Sequence variants of an antibody against a cyanobacterial GFA family protein

The target is a GFA family protein from Cyanophyceae, possibly a single domain of it: MKKTYRGSCHCGAVRYEVDLDLSQGTLKCNCSICTKTRAWLTTVQEDAFRLLSGYADLTEYQFNTKTIHHLFCKHCGVRSFGWGEDSESGRFYAIHISCLDDVLLDDLINAPIGYVDGRQDNWKISPIAIQHL

Its site consists mostly of strands and loops, where acidic and polar side chains lie among hydrophobic ones. Our binder is an antibody Fv, which starts as: VH: EVQLVQSGAEVKKPGASVKVSCKASGYFFTHYVMHWVRQAPGQGLEWIGGIIPQKGKTKYRRKFQGRVTMTADTSTSTVYMELSSLRSEDTAVYYCTRGSLLFGSIGLAYWGQGTLVTVSS VL: DVQVTQSPSSLSASVGDRVTITCRSSQSVRDKKGNNKLSWYLHKPGKAPQLLIYGASKLESGVPDRFSGSGSGTDFTLTISSLQPEDFATYYCLQALYKPRTFGQGTKVEIK

Predicted structure:
């Protein structure tokens, strides 16, 4: 069921709202940054995301093809969301599920999790080993 | 595993409409663009349009604008392409194929089996 | 619309031959980040197209490494280093930077 969630970094400087349906799927991947941050995320189109505060408190990191803007709170270091843009889907936001403040436990437990192999830049194939994700 | 299963072949008369379905499984339907591509006899591949199922947002090639409608049913993970005012030159095999909402450069790796639409008087 | 022109339209070759196919786009398909939105497909009658190369040069999983792609901007090349019996097919490039997405007209690779 689609809901509006509030998300934040740890210190509260970065705050946002997002409209999403956790039952439509979530992602864990093994790419280098996702491995280091144990990322669990989902994606939404631009009109489902609203940054409420903390624009000036974000620091950005890009690597590889520089397609994804990885955003961290400069005070607490938490990556609560990021965004990317492509010609097929336009701008999309990557929402880190662990940073949603008002999600019900049952919605987390029942959220389907897809595993993607970001290490080989191949988002269509599950990783061989997924126990660590 | 990703599967795209299309509806069966259709025979239509000029001026009629056709609606081809494409049922997706093995992935999170709303996170990926679905595209439609056709091949007429003796012709190359032609992109028709695409749909983002999460919002029902569509883009169509100009020559099909006004004759094509793409819809998505998230409850059944099915995309539909309807082509109206059919002409003999619309005779083709029609394919659904999955794009990517996350990364636009991964190409079109997954294809339906194709649906032959024959338009004859 | 962005025009995508393949060369040659057809060719005859023997098993073991090195084959090159070119794809020229009327506009650069390299995005602001430097990524080339160009992919290559193999198509046989009665079968769905098969993705070979994406991002101009990246080999799709499960595709033999005799296939390679190169080029940037407007000019791209698909190379088959040693043609195999299963490689006789029609090949298409696709640009995906501009809407509408446009295929090249195809290159038919036939047995000599």
């Amino acid at each position: 069921m689609k809901k509006t969630y509030r998300g934040s970094c740890h210190c509260g400087a970065v705050r946002y709202e997002v409209d999403l349906d956790l039952s439509q799927g979530t992602l864990k991947c093994n790419c280098s940054i996702c491995t280091k941050t144990r990322a669990w995320l989902t994606t939404v189109q631009e009109d489902a995301f609203r940054l409420l505060s903390g624009y000036a408190d974000l620091t950005e990191y890009q690597f590889n093809t520089k397609t994804i803007h990885h955003l961290f709170c400069k005070h607490c270091g938490v990556r609560s969301f990021g965004w990317g843009e492509d010609s097929e889907s336009g701008r999309f936001y990557a929402i880190h599920i662990s940073c949603l403040d008002d999600v019900l436990l049952d919605d987390l437990i029942n959220a389907p999790i897809g595993y993607v192999d970001g290490r080989q830049d191949n988002w269509k194939i599950s990783p061989i080993a997924i126990q660590h994700l | 595993e990703v599967q795209l299963v299309q509806s069966g072949a259709e025979v239509k008369k000029p001026g009629a409409s056709v609606k081809v379905s494409c049922k997706a499984s093995g992935y999170f339907f709303t996170h990926y663009v679905m595209h439609w591509v056709r091949q007429a006899p003796g012709q190359g591949l032609e992109w028709i349009g695409g749909i983002i199922p999460q919002k029902g947002k569509t883009k169509y090639r100009r020559k099909f604008q006004g004759r094509v409608t793409m819809t998505a049913d998230t409850s059944t993970s099915t995309v539909y392409m309807e082509l109206s005012s059919l002409r003999s030159e619309d005779t083709a095999v029609y394919y659904c194929t999955r794009g990517s909402l996350l990364f636009g450069s991964i190409g079109l790796a997954y294809w339906g089996q194709g649906t032959l639409v024959t338009v004859s008087s | 619309d962005v025009q995508v022109t393949q060369s040659p339209s057809s060719l005859s070759a023997s098993v073991g031959d090195r084959v090159t196919i070119t794809c020229r786009s009327s506009q650069s398909v390299r995005d602001k980040k430097g990524n080339n939105k160009l992919s290559w497909y193999l198509h046989k009658p009665g079968k769905a197209p098969q993705l070979l190369i994406y991002g101009a040069s990246k080999l799709e999983s499960g595709v033999p490494d005799r296939f390679s792609g190169s080029g940037s901007g407007t000019d791209f090349t698909l190379t088959i280093s040693s043609l195999q019996p299963e490689d006789f097919a029609t090949y298409y490039c696709l640009q995906a930077l501009y809407k509408p997405r446009t295929f090249g007209q195809g290159t038919k690779v036939e047995i000599k």

Numbering runs sequentially along each chain. All structures and effects on binding are computed predictions, plausible perhaps, but never measured. Each variant is built on the best design so far, the parent sequence, and compared with it.

1. Heavy-chain Ser100 in CDR-H3 grazes target Asp86, and light-chain framework Tyr54 hydrogen-bonds to the backbone of target Asp121. Does binding survive lysine in place of Ser100 and leucine in place of Tyr54 intact? Result: No, it is predicted to weaken, and we keep the parent. The variant has no reliable modelled placement. Leucine cannot make the tyrosine's hydrogen bond and lysine may be too long, so either could be responsible.

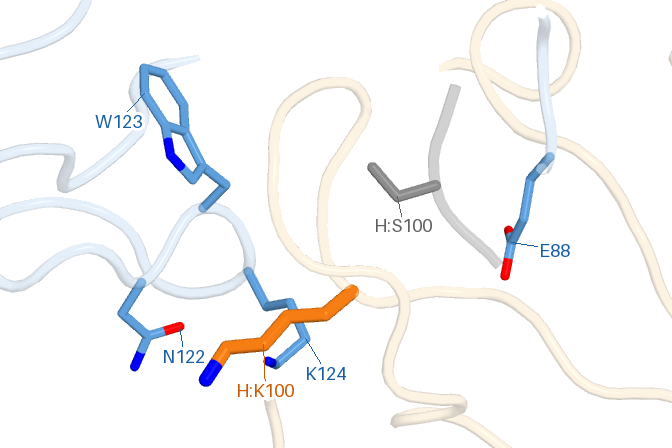
Lysine in place of heavy-chain Ser100, overlaid on the parent's pose near target Glu88 and Trp123, with the old side chain gray, the new one orange and target residues blue. The close-ups each come from a single predicted structure, whose polar contacts are dashed; the text goes by what most predictions agree on, which may be fewer bonds.

2. Heavy-chain Phe28 in CDR-H1 rests against target Gly25, Pro112, Ile113 and Gly114, while heavy-chain Arg98 in CDR-H3 makes no lasting contact. Would ordering threonine in place of Phe28 and serine in place of Arg98 give us a better binder? Result: No, we expect a worse one, and the parent stays. No dependable complex emerges. Threonine probably cannot cover the ring's patch, though losing the arginine might also unsettle CDR-H3.

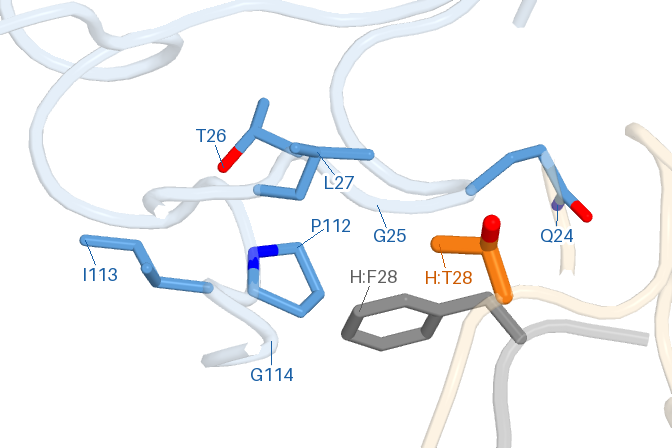
Threonine in place of heavy-chain Phe28, with target Gly25, Pro112, Ile113 and Gly114.

3. In CDR-L3, light-chain Ala96 hydrogen-bonds through its backbone to target Ser87, and light-chain Arg101 lies against target Glu88. Would threonine in place of Ala96 and phenylalanine in place of Arg101 make binding worse or better? Result: Far better, by prediction, and both mutations are carried forward. Both contacts persist, while heavy-chain Val33 now meets target Ser89 and light-chain Lys37 forms a salt bridge with target Asp86. The pair may seat this stretch of the target more snugly between the chains.

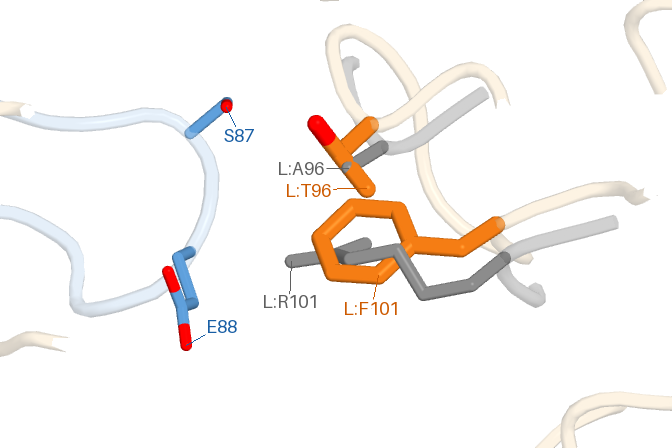
Phenylalanine in place of light-chain Arg101 and threonine in place of light-chain Ala96, with target Ser87 and Glu88.

4. Heavy-chain His31 in CDR-H1 hydrogen-bonds to target Gly25 and Thr43. In CDR-H3, heavy-chain Gly99 skims target Glu88 and heavy-chain Phe103 has no stable contact; light-chain Phe101 leans on Glu88. Does a variant with tyrosine in place of both His31 and Gly99, tryptophan in place of Phe103 and aspartate in place of Phe101 show enhanced affinity? Result: No, computed affinity is greatly diminished, so the parent stands. The new Tyr31 bonds to target Gly25 and Thr42, Tyr99 touches target Glu88, and Trp103 reaches target Thr43, Phe92 and Trp123. But Asp101 puts a negative charge beside Glu88, which loses its bond to the heavy-chain Ser100 backbone. Repulsion plausibly outweighs the added packing, though no mutation is tested alone.

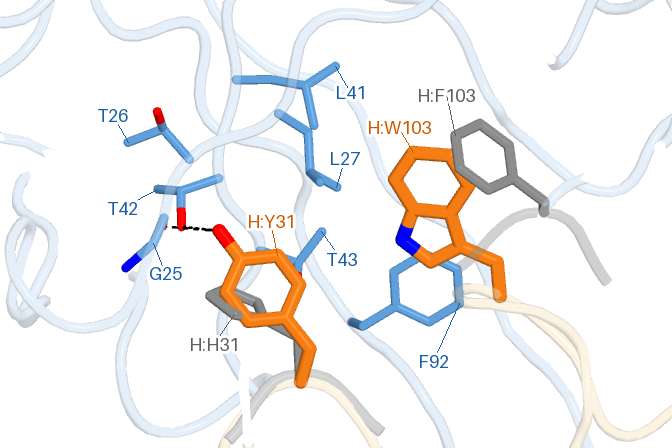
Tyrosine in place of heavy-chain His31 and tryptophan in place of heavy-chain Phe103, with target Gly25, Thr42, Thr43 and Phe92.

5. Heavy-chain Ile106 in CDR-H3 only brushes target Glu88, as light-chain Leu97 in CDR-L3 does target Ser87. What consequence do tyrosine in place of Ile106 and asparagine in place of Leu97 have? Result: Predicted binding becomes much weaker, and neither is kept. Without a trustworthy pose, contacts cannot explain this; perhaps the old hydrophobic side chains support their loops.

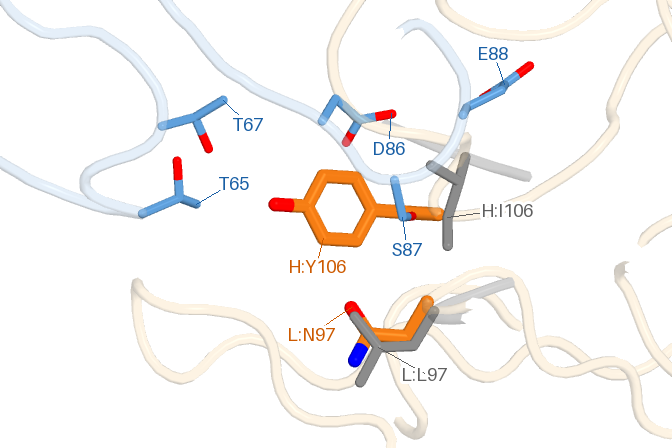
Tyrosine in place of heavy-chain Ile106 and asparagine in place of light-chain Leu97, overlaid on the parent's pose near target Ser87 and Glu88.

6. The backbone of heavy-chain Ser100 hydrogen-bonds to target Glu88, which light-chain Phe101 also touches. Does binding survive isoleucine in place of Ser100 and threonine in place of Phe101? Result: No, it is predicted to weaken sharply, and we retain the parent. The binding arrangement is uncertain, but branched isoleucine may crowd the glutamate while threonine leaves a gap beside it.

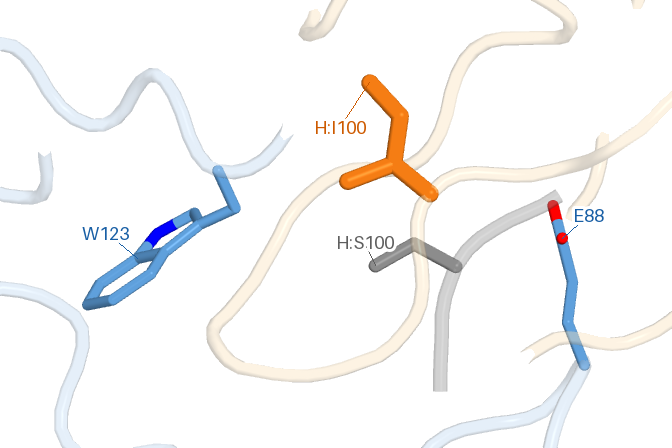
Isoleucine in place of heavy-chain Ser100, with target Glu88 and Trp123.

7. Heavy-chain Tyr27 in CDR-H1 has no regular target partner, whereas heavy-chain Gln54 in CDR-H2 hydrogen-bonds to the target backbone at Thr43 and Gln45. Light-chain Leu97 grazes target Ser87, and light-chain Phe101 meets target Glu88. Would ordering phenylalanine in place of both Tyr27 and Leu97, tyrosine in place of Gln54 and threonine in place of Phe101 give us a better binder? Result: No, a far worse one is expected, and we discard it. No convincing complex is modelled. Losing the glutamine's amide or the ring beside Glu88 could each contribute.

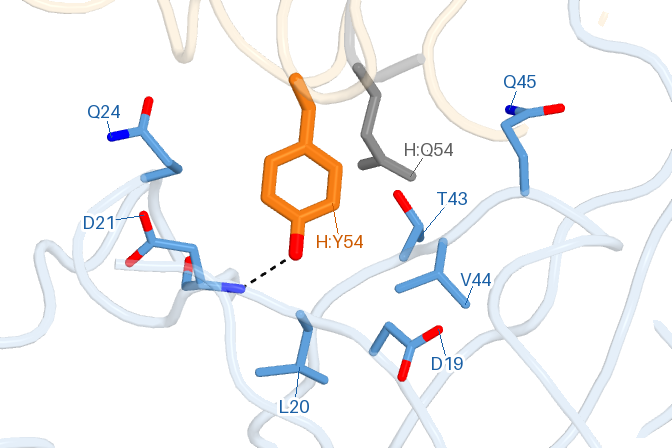
Tyrosine in place of heavy-chain Gln54, with target Thr43, Val44 and Gln45.

8. In CDR-H1, heavy-chain Tyr32 just reaches target Trp123, and heavy-chain Val33 sits against target Glu88 and Ser89. Hypothetically, would phenylalanine in place of Tyr32 and lysine in place of Val33 make binding worse or better? Result: Much worse in the prediction, so the parent remains. Lysine near glutamate sounds attractive, yet no reliable fit is found. A space that suits valine may not accommodate a long, charged side chain.

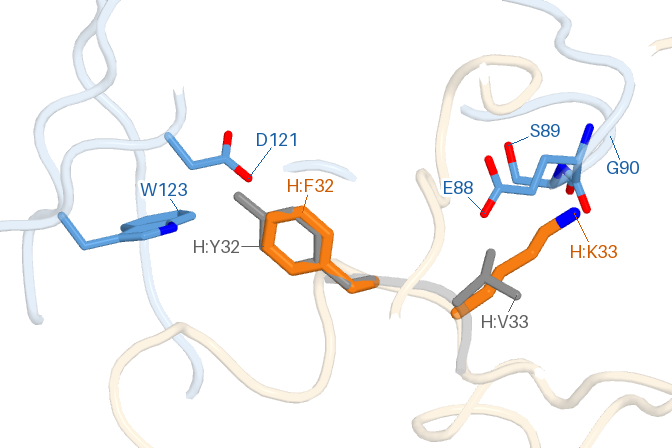
Lysine in place of heavy-chain Val33 and phenylalanine in place of heavy-chain Tyr32, overlaid on the parent's pose near target Glu88, Ser89 and Trp123.

9. Heavy-chain Leu108 in CDR-H3 makes no consistent contact, and light-chain Lys33 in CDR-L1 hydrogen-bonds to the backbone of target Lys66. Does the variant with tryptophan in place of Leu108 and tyrosine in place of Lys33 show enhanced affinity over the parent sequence? Result: Yes, modelled affinity is enhanced, and we adopt both. Trp108 packs against and hydrogen-bonds to target Glu88. Tyr33 lies along target Lys66 and Thr67 and bonds to target Glu85, which also gains a salt bridge with light-chain Lys32. Aromatics bearing a donor probably suit these glutamates by offering both surface and a hydrogen bond.

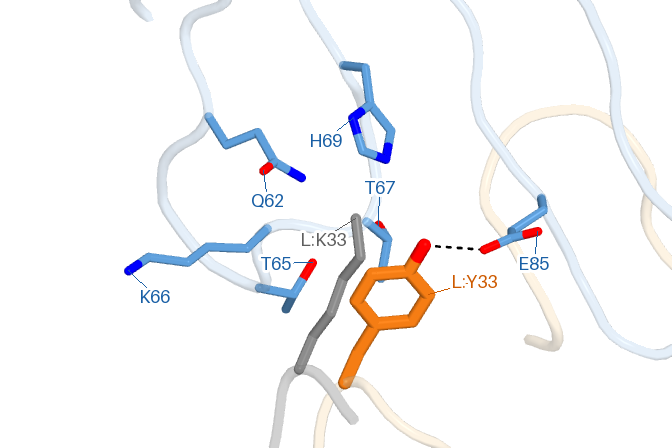
Tyrosine in place of light-chain Lys33, with target Lys66, Thr67 and Glu85.

10. In CDR-H3, heavy-chain Leu102 contacts target Thr43, and heavy-chain Gly104 skims target Asp86. What consequence do phenylalanine in place of Leu102 and isoleucine in place of Gly104 have? Result: Essentially none for predicted binding, so the parent stays. Phe102 spreads over target Thr43, Val44, Gln45, Ser89 and Phe92, and Ile104 meets target Trp123. The contacts do not tell us why this extra packing brings no gain.

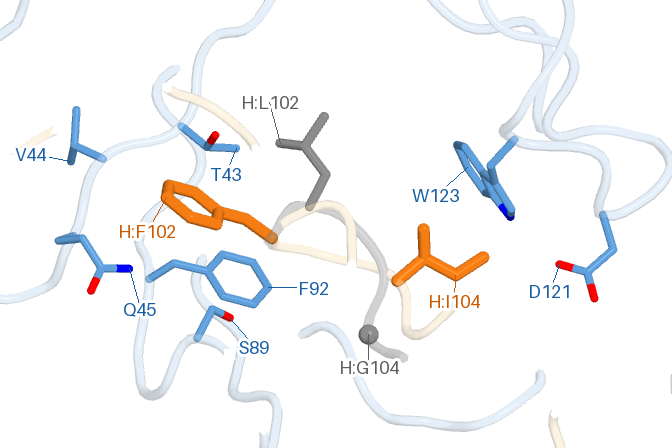
Phenylalanine in place of heavy-chain Leu102 and isoleucine in place of heavy-chain Gly104, with target Thr43, Gln45, Phe92 and Trp123.

11. Heavy-chain Val33 rests on target Glu88 and Ser89, and light-chain Lys32 in CDR-L1 pairs with target Glu85. Does binding survive histidine in place of Val33 and asparagine in place of Lys32 intact? Result: No, computed binding weakens, and both are dropped. His33 keeps the valine's partners, but neutral Asn32 loses the salt bridge, and heavy-chain Ile52 parts from target Ser89. The missing charge, the bulkier histidine or both may be the cause.

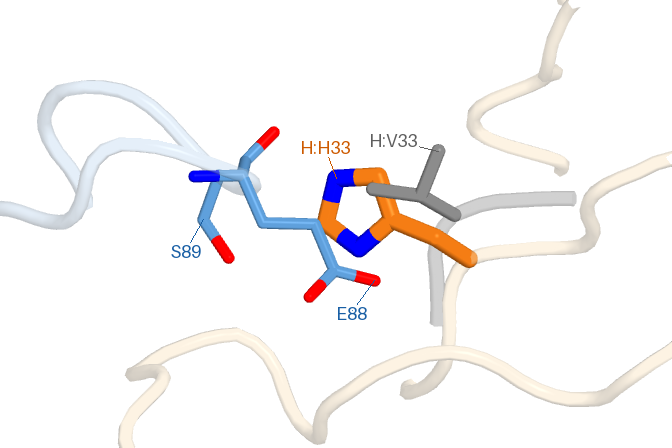
Histidine in place of heavy-chain Val33, with target Glu88 and Ser89.

12. Heavy-chain Lys55 in CDR-H2 pairs with target Asp19 and bonds through its backbone to target Gln45. In heavy-chain CDR-H3, Phe103 touches target Trp123, Gly104 grazes target Asp86, and Tyr110 has no lasting contact. Would ordering serine in place of Lys55, valine in place of Phe103, arginine in place of Gly104 and asparagine in place of Tyr110 give us a better binder? Result: Yes, a better one is predicted, and all four join the parent sequence. Arg104 forms a salt bridge with target Asp121 and bonds to the backbone of target Gly118. Val103 settles on target Thr43 and Phe92, Ser55 touches target Gln45, and Asn110 stays unengaged. Heavy-chain Lys57 also pairs with target Asp47. The new charge pairs plausibly help, but the credit belongs to the set.

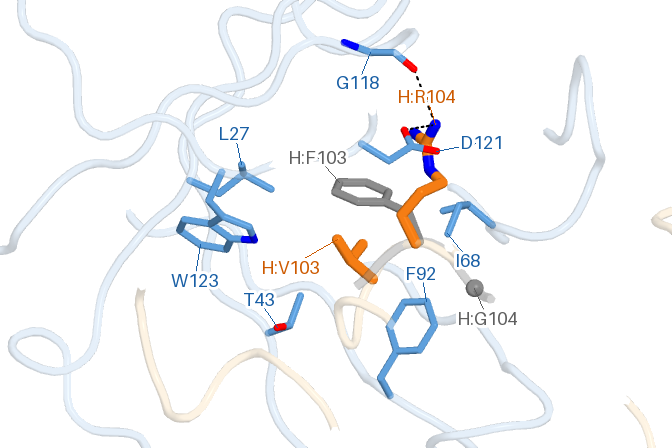
Valine in place of heavy-chain Phe103 and arginine in place of heavy-chain Gly104, with target Thr43, Phe92, Gly118 and Asp121.

13. Heavy-chain Phe28 now covers target Gly25, Pro112 through Gly114, Trp123 and Ile125, and heavy-chain Tyr32 also leans on Trp123. Would asparagine in place of Phe28 and tryptophan in place of Tyr32 make binding worse or better? Result: Worse, as modelled, and we keep the parent. Asn28 trades that packing for a hydrogen bond to the backbone of target Thr26, Trp32 scarcely reaches target Trp123, and heavy-chain Ser100 loses a bond to target Glu88. As in variant 2, a small polar residue seems a poor substitute for the ring.

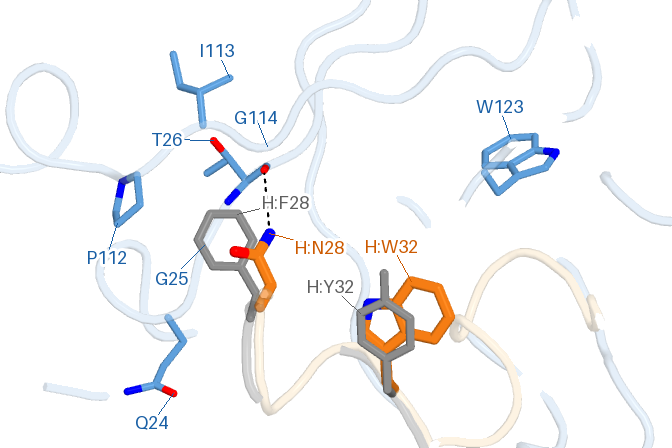
Asparagine in place of heavy-chain Phe28 and tryptophan in place of heavy-chain Tyr32, with target Thr26, Pro112 and Trp123.

14. Heavy-chain Val103 contacts target Thr43 and Phe92, and light-chain Lys99 in CDR-L3 touches target Glu88 and bonds to its backbone. Does the variant with phenylalanine in place of Val103 and tyrosine in place of Lys99 show enhanced affinity? Result: No, predicted affinity is comparable, and the parent stands. Phe103 additionally reaches target Leu27, and Tyr99 bonds to the target backbone at Ser87 and Glu88. Heavy-chain Lys57 loses its salt bridge with target Asp47, so gains and losses may cancel.

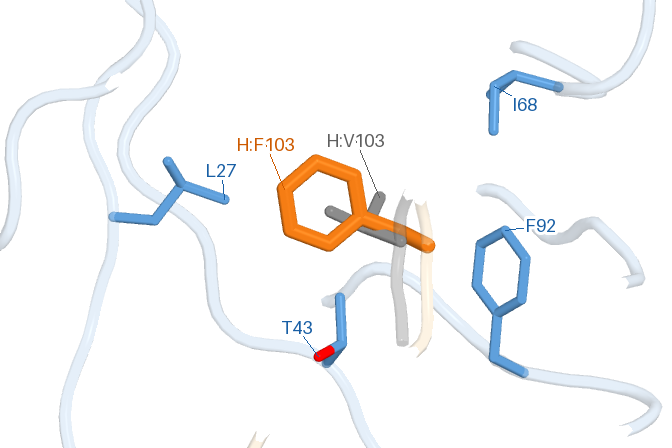
Phenylalanine in place of heavy-chain Val103, with target Leu27, Thr43 and Phe92.

The best design is variant 12, which also carries the mutations of variants 3 and 9 and is predicted to bind far better than the start: VH: EVQLVQSGAEVKKPGASVKVSCKASGYFFTHYVMHWVRQAPGQGLEWIGGIIPQSGKTKYRRKFQGRVTMTADTSTSTVYMELSSLRSEDTAVYYCTRGSLLVRSIGWANWGQGTLVTVSS VL: DVQVTQSPSSLSASVGDRVTITCRSSQSVRDKYGNNKLSWYLHKPGKAPQLLIYGASKLESGVPDRFSGSGSGTDFTLTISSLQPEDFATYYCLQTLYKPFTFGQGTKVEIK

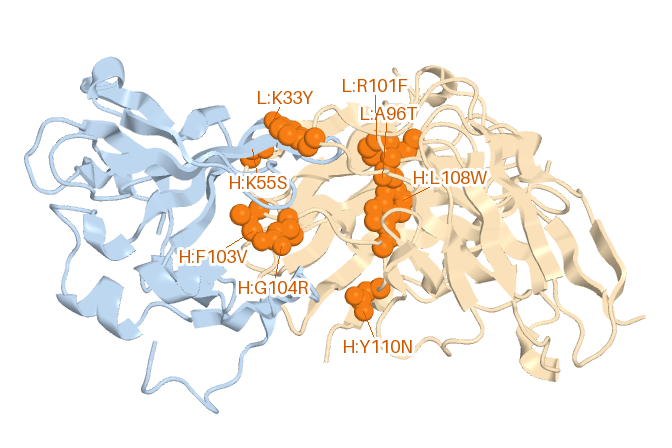
The whole final complex, with the target pale blue, the binder pale orange and side chains that differ from the start as orange spheres.

What, then, does this target want? The predictions favor a close fit around target Glu88: hydrogen bonds from heavy-chain His35, Ser100 and Trp108, a compact heavy-chain Val33, and an aromatic light-chain Phe101, with light-chain Thr96 at neighbouring target Ser87. They favor positive partners for the other acids, with light-chain Lys32 and Lys37 at target Glu85 and Asp86, and heavy-chain Lys57 and Arg104 at target Asp47 and Asp121. They also favor rings at heavy-chain 28 and light-chain 33, and a backbone-binding glutamine at heavy-chain 54. Heavy-chain 102 and 103 appear to accept more than one hydrophobic side chain.

The predictions argue against small polar residues at heavy-chain 28, larger ones at heavy-chain 33 or 100, and aspartate or threonine at light-chain 101. Because the mutations come in groups, each preference is an inference, and added contact alone does not ensure better predicted binding.